Fitting a helical minibinder to a thioesterase domain-containing protein

A surface that mixes exposed nonpolar side chains with charged ones poses a chemical problem: a binder must cover the former while leaving the latter either water or a polar partner. Such a site, made mostly of loops, was presented to a 91-residue minibinder by the target, a thioesterase domain-containing protein from the Bacteroidota/Chlorobiota group.

Target sequence: MTDLLITKDFKHKFSVTVRFHEVDMLGVCYNAVYINFFETARLEYIKAAGLMPEKGIFSDGNIFFIVRNEINYRGYAFHDDILDVYSKISYIKNSSFGYDHLIVNQKSGKVIVDGKVVIVHVDSKTRKSKRLSENFIENIKKFEPSVKILRE

Starting binder: SNLTERAEVALEQIQGVRKRAQKLIQMVRRGQLTSQTARDTLNRLKQVIDWFEDEYEESVDDNSEKVLTDALKAIRKTYRDMRAAIEKQFG

Computed backbone of the complex, before any changes:
């Protein structure tokens, strides 16, 4: 049985407005746009968790690659809708971790998209997978007390 | 403002889609769309209408239910008008 994602289980929310260039001829948001909303929300999440490098992303020799996206389209968004994008890191392994995402239409309260994303930590010089630092894990544990630690 | 907030949002969304669909019907009649674009748009419109009906089929308020039912009837007619316009234009 797949666990149902609900907004009260998320600490972090980032809001976006559906723009004119993000909709089709009927004013309906393109499905592909939601991946971009997830990505922006993850950047804000990392800032909020205190993990954004001082000189910006990639400045500290660490690279993070998305290796899997799962997205379920449960409803539609329309031009000028305000969407709340919820994000949390739900588990951490040795060199990878997973996000859960929800997208909710702010006015209606309806979940229109849910997603799961797997990210791999990579060393920028060797281009090989790299163990996540204890600092990363400790900051995420403070930010997400319910995170599952699946490493040794 | 005797509608629930949920019903007001749905009504705005249905009316917005319907207005755009009515404009597209005129574009079909004027030959301004390819057969592929027109048929893809018709299919998209059906999917969106079906979703509205599934999400808003029942309401806790009788007035909101009536308003949404009427709006859904109107957009269904617009769908049929678009289908008819496409068939006339492209066969």
């Amino acid at each position: 049985m797949t666990d149902l994602l609900i907004t009260k289980d998320f600490k972090h929310k980032f809001s976006v407005t559906v723009r004119f260039h993000e909709v089709d001829m009927l004013g309906v948001c393109y499905n592909a746009v939601y991946i971009n909303f997830f990505e922006t929300a993850r950047l804000e999440y990392i800032k909020a968790a205190g993990l954004m490098p001082e000189k910006g992303i990639f400045s500290d020799g660490n690279i993070f690659f998305i290796v899997r996206n799962e997205i379920n389209y449960r409803g539609y968004a329309f031009h000028d809708d305000i969407l709340d994008v919820y994000s949390k890191i739900s588990y951490i392994k040795n060199s990878s971790f997973g996000y859960d995402h929800l997208i909710v239409n702010q006015k209606s309260g309806k979940v229109i998209v849910d997603g799961k994303v797997v990210i791999v930590h990579v060393d920028s010089k060797t281009r090989k997978s790299k163990r996540l630092s204890e600092n990363f894990i400790e900051n995420i544990k403070k930010f997400e007390p319910s995170v599952k630690i699946l490493r040794e | 403002s005797n509608l629930t907030e949920r019903a007001e949002v749905a009504l705005e969304q249905i009316q917005g889609v319907r207005k755009r669909a009515q404009k597209l019907i005129q574009m079909v009649r004027r030959g301004q769309l390819t057969s592929q674009t027109a048929r893809d748009t018709l299919n998209r419109l059906k999917q969106v209408i079906d979703w509205f009906e599934d999400e808003y089929e029942e309401s806790v308020d009788d007035n909101s239910e009536k308003v949404l039912t009427d709006a859904l009837k109107a957009i269904r007619k617009t769908y049929r008008d678009m289908r008819a316009a496409i068939e006339k234009q492209f066969g």

Every structure and every effect on binding came from computational prediction rather than measurement. Each step mutated the parent, meaning the best binder so far, and was compared with it.

Step 1. With tryptophan in place of Glu55, the modelled interaction became far weaker. The glutamate had packed against the target's Lys110 and formed a salt bridge with it, whereas the variant could not be placed reliably. Losing the charge, adding a bulky ring, or both may have been responsible.

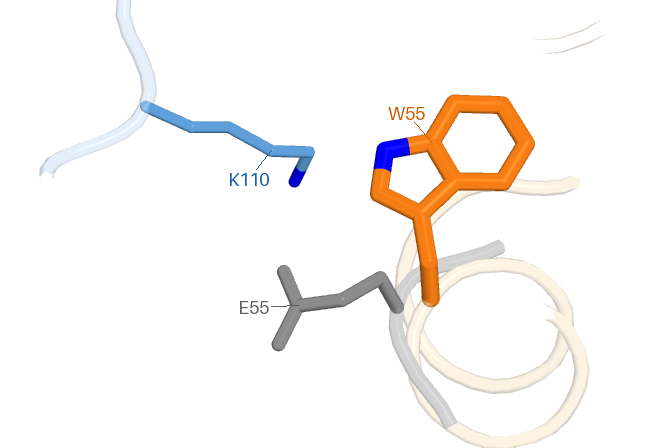
Tryptophan (new, orange) in place of Glu55 (old, gray), overlaid on the parent's pose beside the target's Lys110 (blue). Here and below, any dashes link polar atoms that lie close in one sampled model; the text follows the consensus of the predictions, so the two can differ.

Step 2. Phenylalanine in place of Arg44 was strongly disfavored by the calculation. Arginine had paired with the target's Asp24 while lying against its Leu26, and no dependable complex emerged without it. A phenyl ring offers nonpolar surface but cannot form a salt bridge, which probably mattered here.

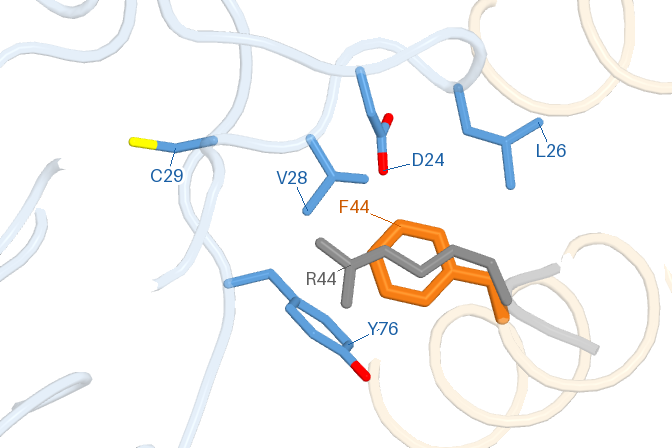
Phenylalanine in place of Arg44, with the target's Asp24, Leu26 and Val28.

Step 3. Serine in place of Ala21, together with valine in place of Phe52, greatly reduced predicted binding. Ala21 had only grazed the target's Leu26, but Phe52 had packed against its Phe78. The variant's position was uncertain. Loss of the aromatic contact was a plausible cause, although neither mutation was tested alone.

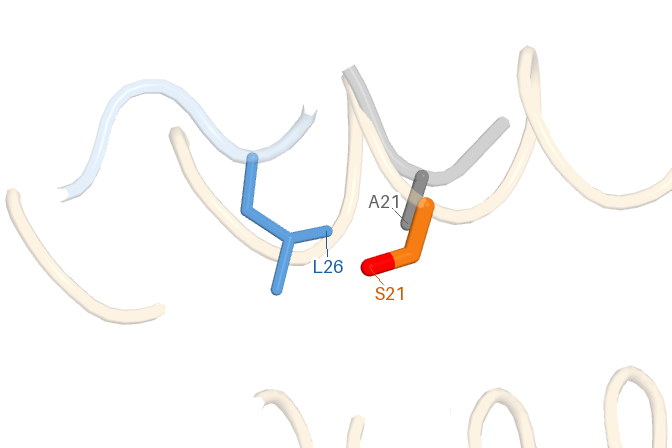
Serine in place of Ala21, with the target's Leu26.

Step 4. A variant with tyrosine in place of Val9 and methionine in place of Trp51 was expected to be a weaker binder. Tyrosine kept valine's contact with the target's Lys107 and added hydrogen bonds to its Asp81 and Asn105. Methionine retained only the target's Tyr76, giving up Gly75, Phe78 and a hydrogen bond to the Arg74 backbone. The binder's Glu55 also lost its salt bridge, and the losses apparently outweighed the gains.

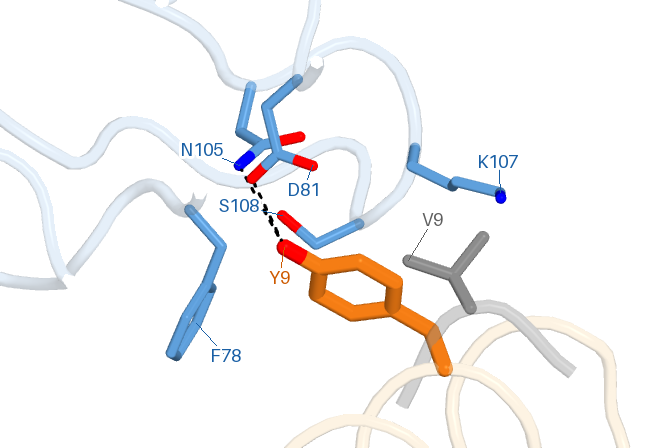
Tyrosine in place of Val9, with the target's Asp81, Asn105 and Lys107.

Step 5. Valine in place of Leu24 improved predicted binding and was carried forward. Leucine had touched the target's Met25 and Leu26; valine touched only Met25, while the binder's Arg20 gained a hydrogen bond to the target's His79. The shorter side chain may have let the first helix settle more favorably.

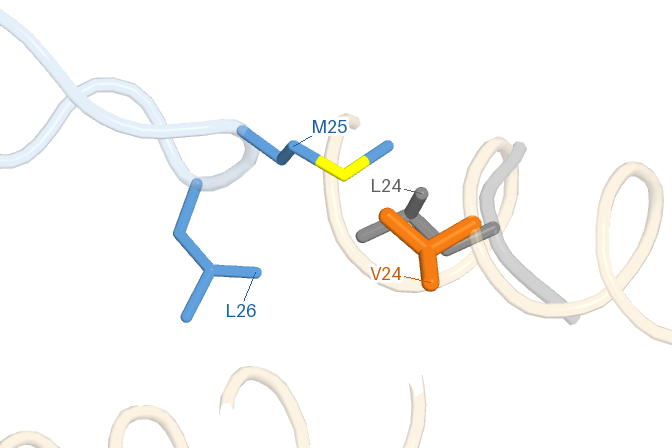
Valine in place of Leu24, with the target's Met25 and Leu26.

Step 6. Proline in place of Glu5, histidine in place of Gln13 and threonine in place of Val17 strengthened the modelled interaction, and all three were kept. Pro5 met the target's Lys107, which also gained a salt bridge from the binder's Glu8. His13 preserved packing against the target's Phe78 and added a hydrogen bond to its Asp81, whereas Thr17 only brushed the ring that valine had packed against. The binder's Arg44 and Val48 lost contacts with the target's Cys29 backbone and Val28, respectively. The new polar pairings may have compensated, but no single mutation could be credited.

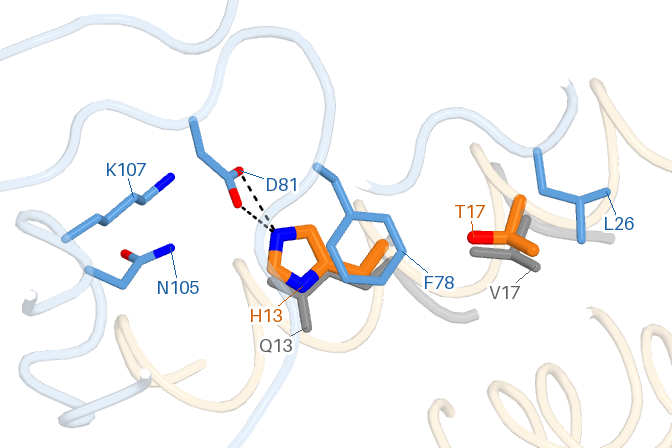
Histidine in place of Gln13 and threonine in place of Val17, with the target's Leu26, Phe78 and Asp81.

Step 7. Aspartate in place of Val24, tyrosine in place of Thr37 and phenylalanine in place of Arg44 sharply reduced predicted binding. No reliable arrangement was found. Val24 had rested on the target's Met25, which Thr37 scarcely reached. A carboxylate probably suited that nonpolar neighbor poorly, though the phenylalanine alone had caused a large loss in step 2.

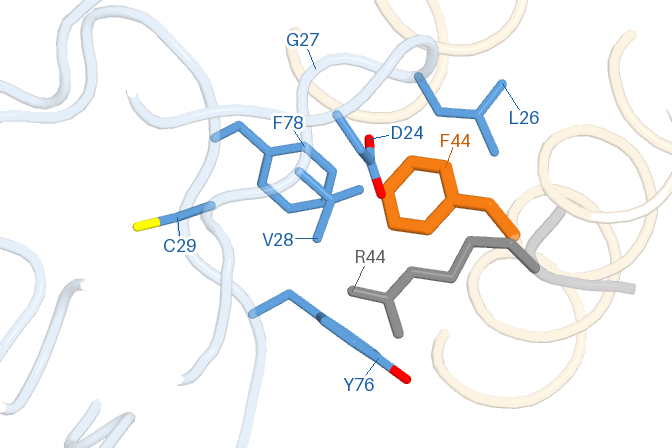
Phenylalanine in place of Arg44, overlaid on the parent's pose with the target's Asp24, Leu26 and Tyr76.

Step 8. Lysine in place of Arg44 and tyrosine in place of Trp51 were favored by the calculation, giving a new parent. Lysine preserved the salt bridge to the target's Asp24 and the packing against its Leu26, and also reached its Val28. Tyrosine stayed on the target's Gly75 and Tyr76 but left Phe78. Each mutation conserved its position's chemistry, cationic or aromatic, and either might have improved the fit.

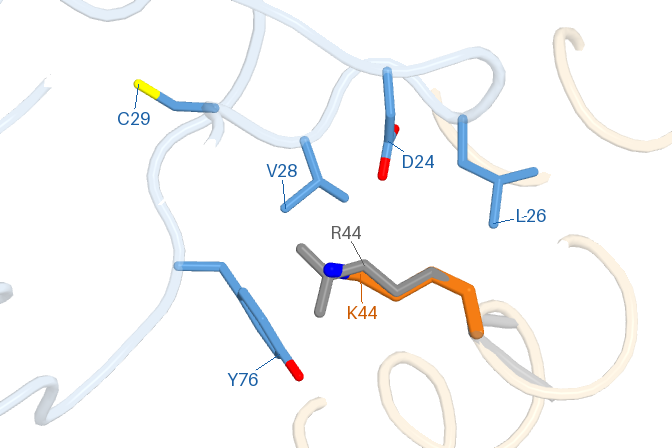
Lysine in place of Arg44, with the target's Asp24, Leu26 and Val28.

Step 9. With proline in place of Arg20 and tryptophan in place of Tyr51, the modelled interaction weakened. Proline kept the target's Leu26 but lost its Gly27 and the hydrogen bond to its His79, and may also have strained the helix. Tryptophan added contacts with the target's Phe78 and Lys110. Elsewhere in the binder, Glu55 lost its salt bridge, while Arg6 gained a hydrogen bond to the target's Ser108 backbone.

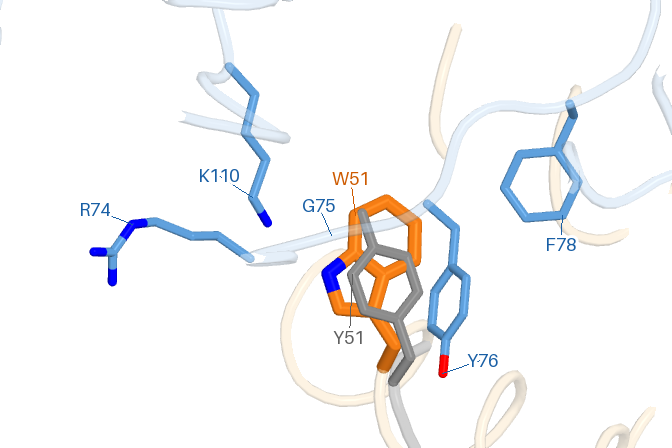
Tryptophan in place of Tyr51, with the target's Gly75, Tyr76, Phe78 and Lys110.

Step 10. Leucine in place of Val48 left predicted binding essentially unchanged, so valine stayed. Leucine kept the target's Tyr76 and Phe78 and extended to its Leu26 and Val28, while the binder's Tyr51 gained a hydrogen bond to the Tyr76 backbone. The contacts did not explain why these additions brought no benefit.

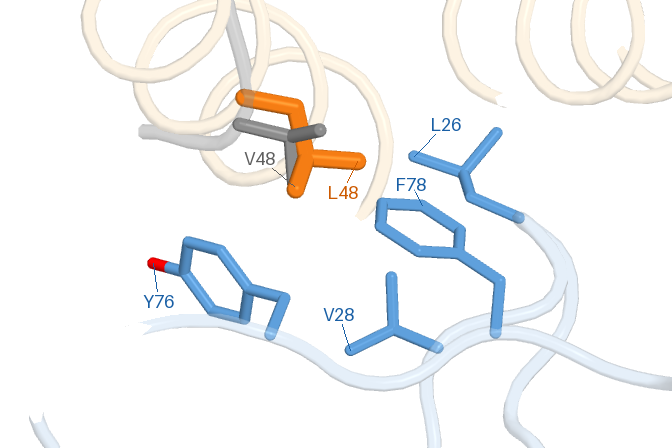
Leucine in place of Val48, with the target's Leu26, Val28, Tyr76 and Phe78.

Step 11. Methionine in place of His13, with tryptophan in place of both Thr17 and Glu58, was expected to give a much weaker binder. The variant had no trustworthy placement. His13 had hydrogen-bonded to the target's Asp81 and Glu58 had paired with its Lys110, so two polar partners were removed at once. A large ring at position 17 may also have crowded the target's Leu26 and Phe78.

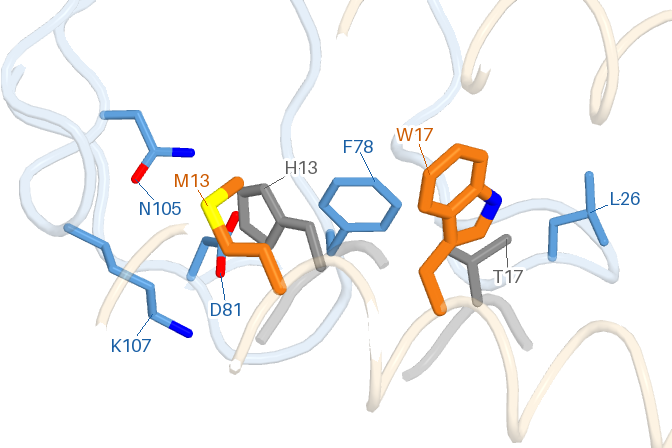
Methionine in place of His13 and tryptophan in place of Thr17, with the target's Leu26, Phe78 and Asp81.

Step 12. Alanine in place of Glu8 and proline in place of Phe52 were heavily disfavored by the calculation. Neither new residue held a steady contact, ending the salt bridge to the target's Lys107 and the aromatic packing against its Phe78. The binder's Pro5, Val48 and Glu58 lost contacts too, perhaps because proline, lacking a backbone amide hydrogen, distorted the second helix.

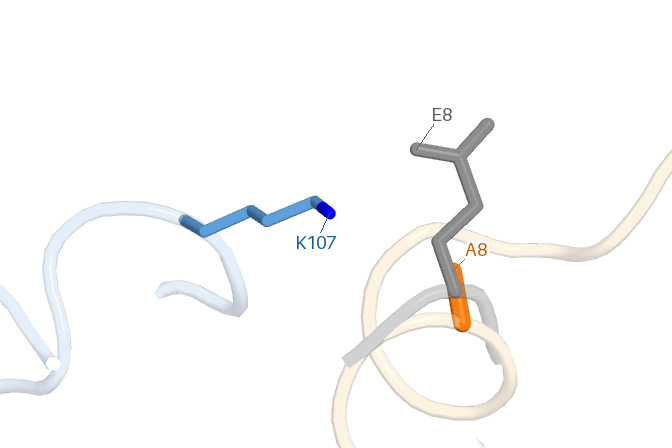
Alanine in place of Glu8, with the target's Lys107.

Step 13. Isoleucine in place of Val9 reduced predicted binding. Valine had touched the target's Lys107 and Ser108, but isoleucine kept only Lys107, although the binder's Lys44 gained contact with the target's Tyr76. Extra bulk may have fitted this loop less well, a reading compatible with step 4.

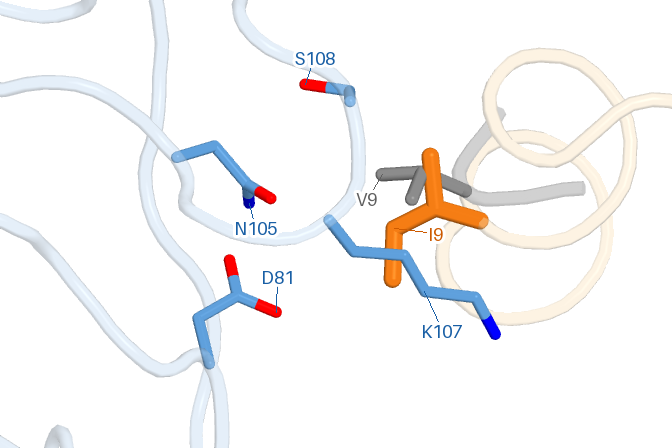
Isoleucine in place of Val9, with the target's Lys107 and Ser108.

Step 14. With leucine in place of Met27, lysine in place of Leu33 and isoleucine in place of Lys44, the modelled interaction became much weaker. The complex could not be modelled with confidence. Met27 and Leu33 had both covered the target's Met25, and Lys44 had paired with its Asp24. Adding charge at a nonpolar contact and removing it from a salt bridge could each have contributed.

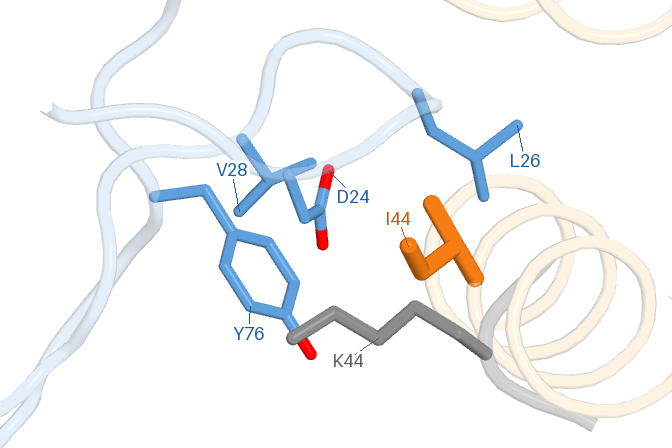
Isoleucine in place of Lys44, overlaid on the parent's pose with the target's Asp24, Leu26 and Val28.

Step 15. Leucine in place of Ala10 and phenylalanine in place of Arg20 greatly reduced predicted binding, leaving the binder's orientation unresolved. Ala10 had made no lasting target contact, whereas Arg20 had lain across the target's Leu26 and Gly27 and hydrogen-bonded to its His79. A phenyl ring could not supply that bond, though leucine might also have disturbed the binder's own packing.

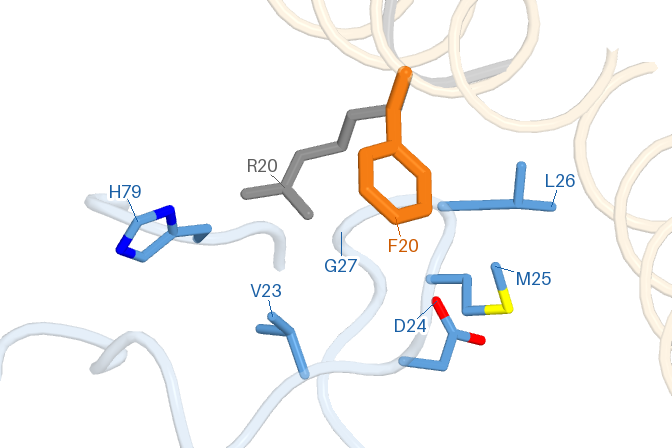
Phenylalanine in place of Arg20, overlaid on the parent's pose with the target's Leu26, Gly27 and His79.

Step 16. Glutamine in place of Pro5, valine in place of Arg20 and tryptophan in place of Met27 were disfavored by the calculation. Glutamine only skimmed the target's Lys107, and the binder's Glu8 stopped packing there. Tryptophan maintained contact with the target's Met25, while valine kept its Leu26 but lost Gly27 and His79. Arg20 again appeared useful, although it was never replaced alone.

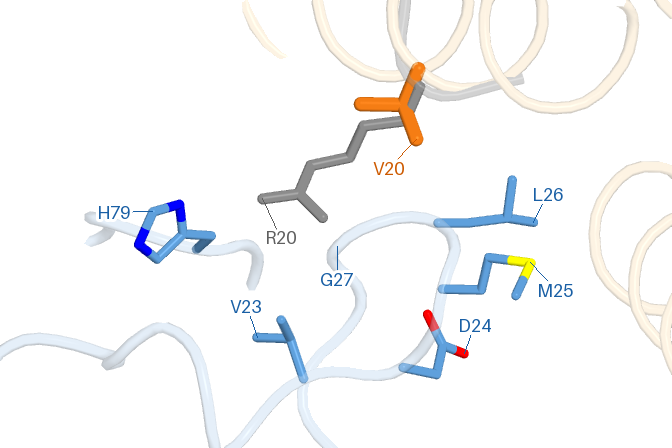
Valine in place of Arg20, with the target's Leu26, Gly27 and His79.

The best design was the parent established in step 8, carrying Pro5, His13, Thr17, Val24, Lys44 and Tyr51. Its interface was modelled with confidence, and it was expected to be a far stronger binder than the start.

Final binder: SNLTPRAEVALEHIQGTRKRAQKVIQMVRRGQLTSQTARDTLNKLKQVIDYFEDEYEESVDDNSEKVLTDALKAIRKTYRDMRAAIEKQFG

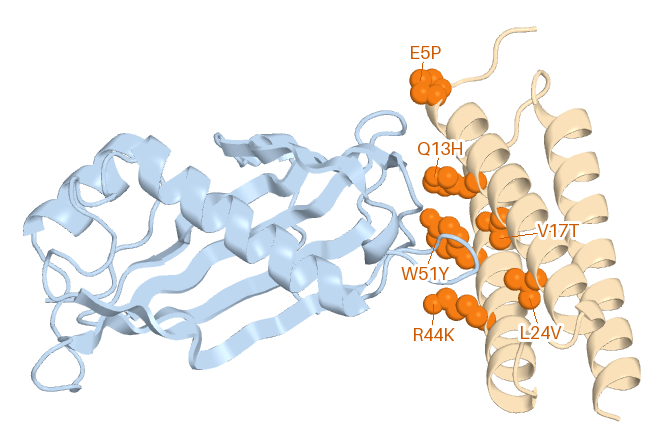
The final complex, with the target pale blue, the binder pale orange and side chains differing from the start as orange spheres.

For this target, the predictions favored nonpolar packing supported by matched polar partners. The binder's Val24, Met27 and Leu33 covered the target's Met25, and its Thr41 and Leu45 met the target's Leu26. An aliphatic residue at binder position 48 and aromatic rings at 51 and 52 suited the target's Gly75, Tyr76 and Phe78, while compact Pro5 and Val9 lay against its Lys107.

Among polar positions, the calculation favored a cation at 44 for the target's Asp24, arginine at 20 for its His79, histidine at 13 for its Asp81, and glutamates at 8, 55 and 58 for its Lys107 and Lys110. Of these, only 44 and 55 were probed by single mutations. The predictions argued against trading these partners for hydrophobic groups, enlarging position 9 and, less certainly, placing charge beside the target's Met25 or proline in mid-helix.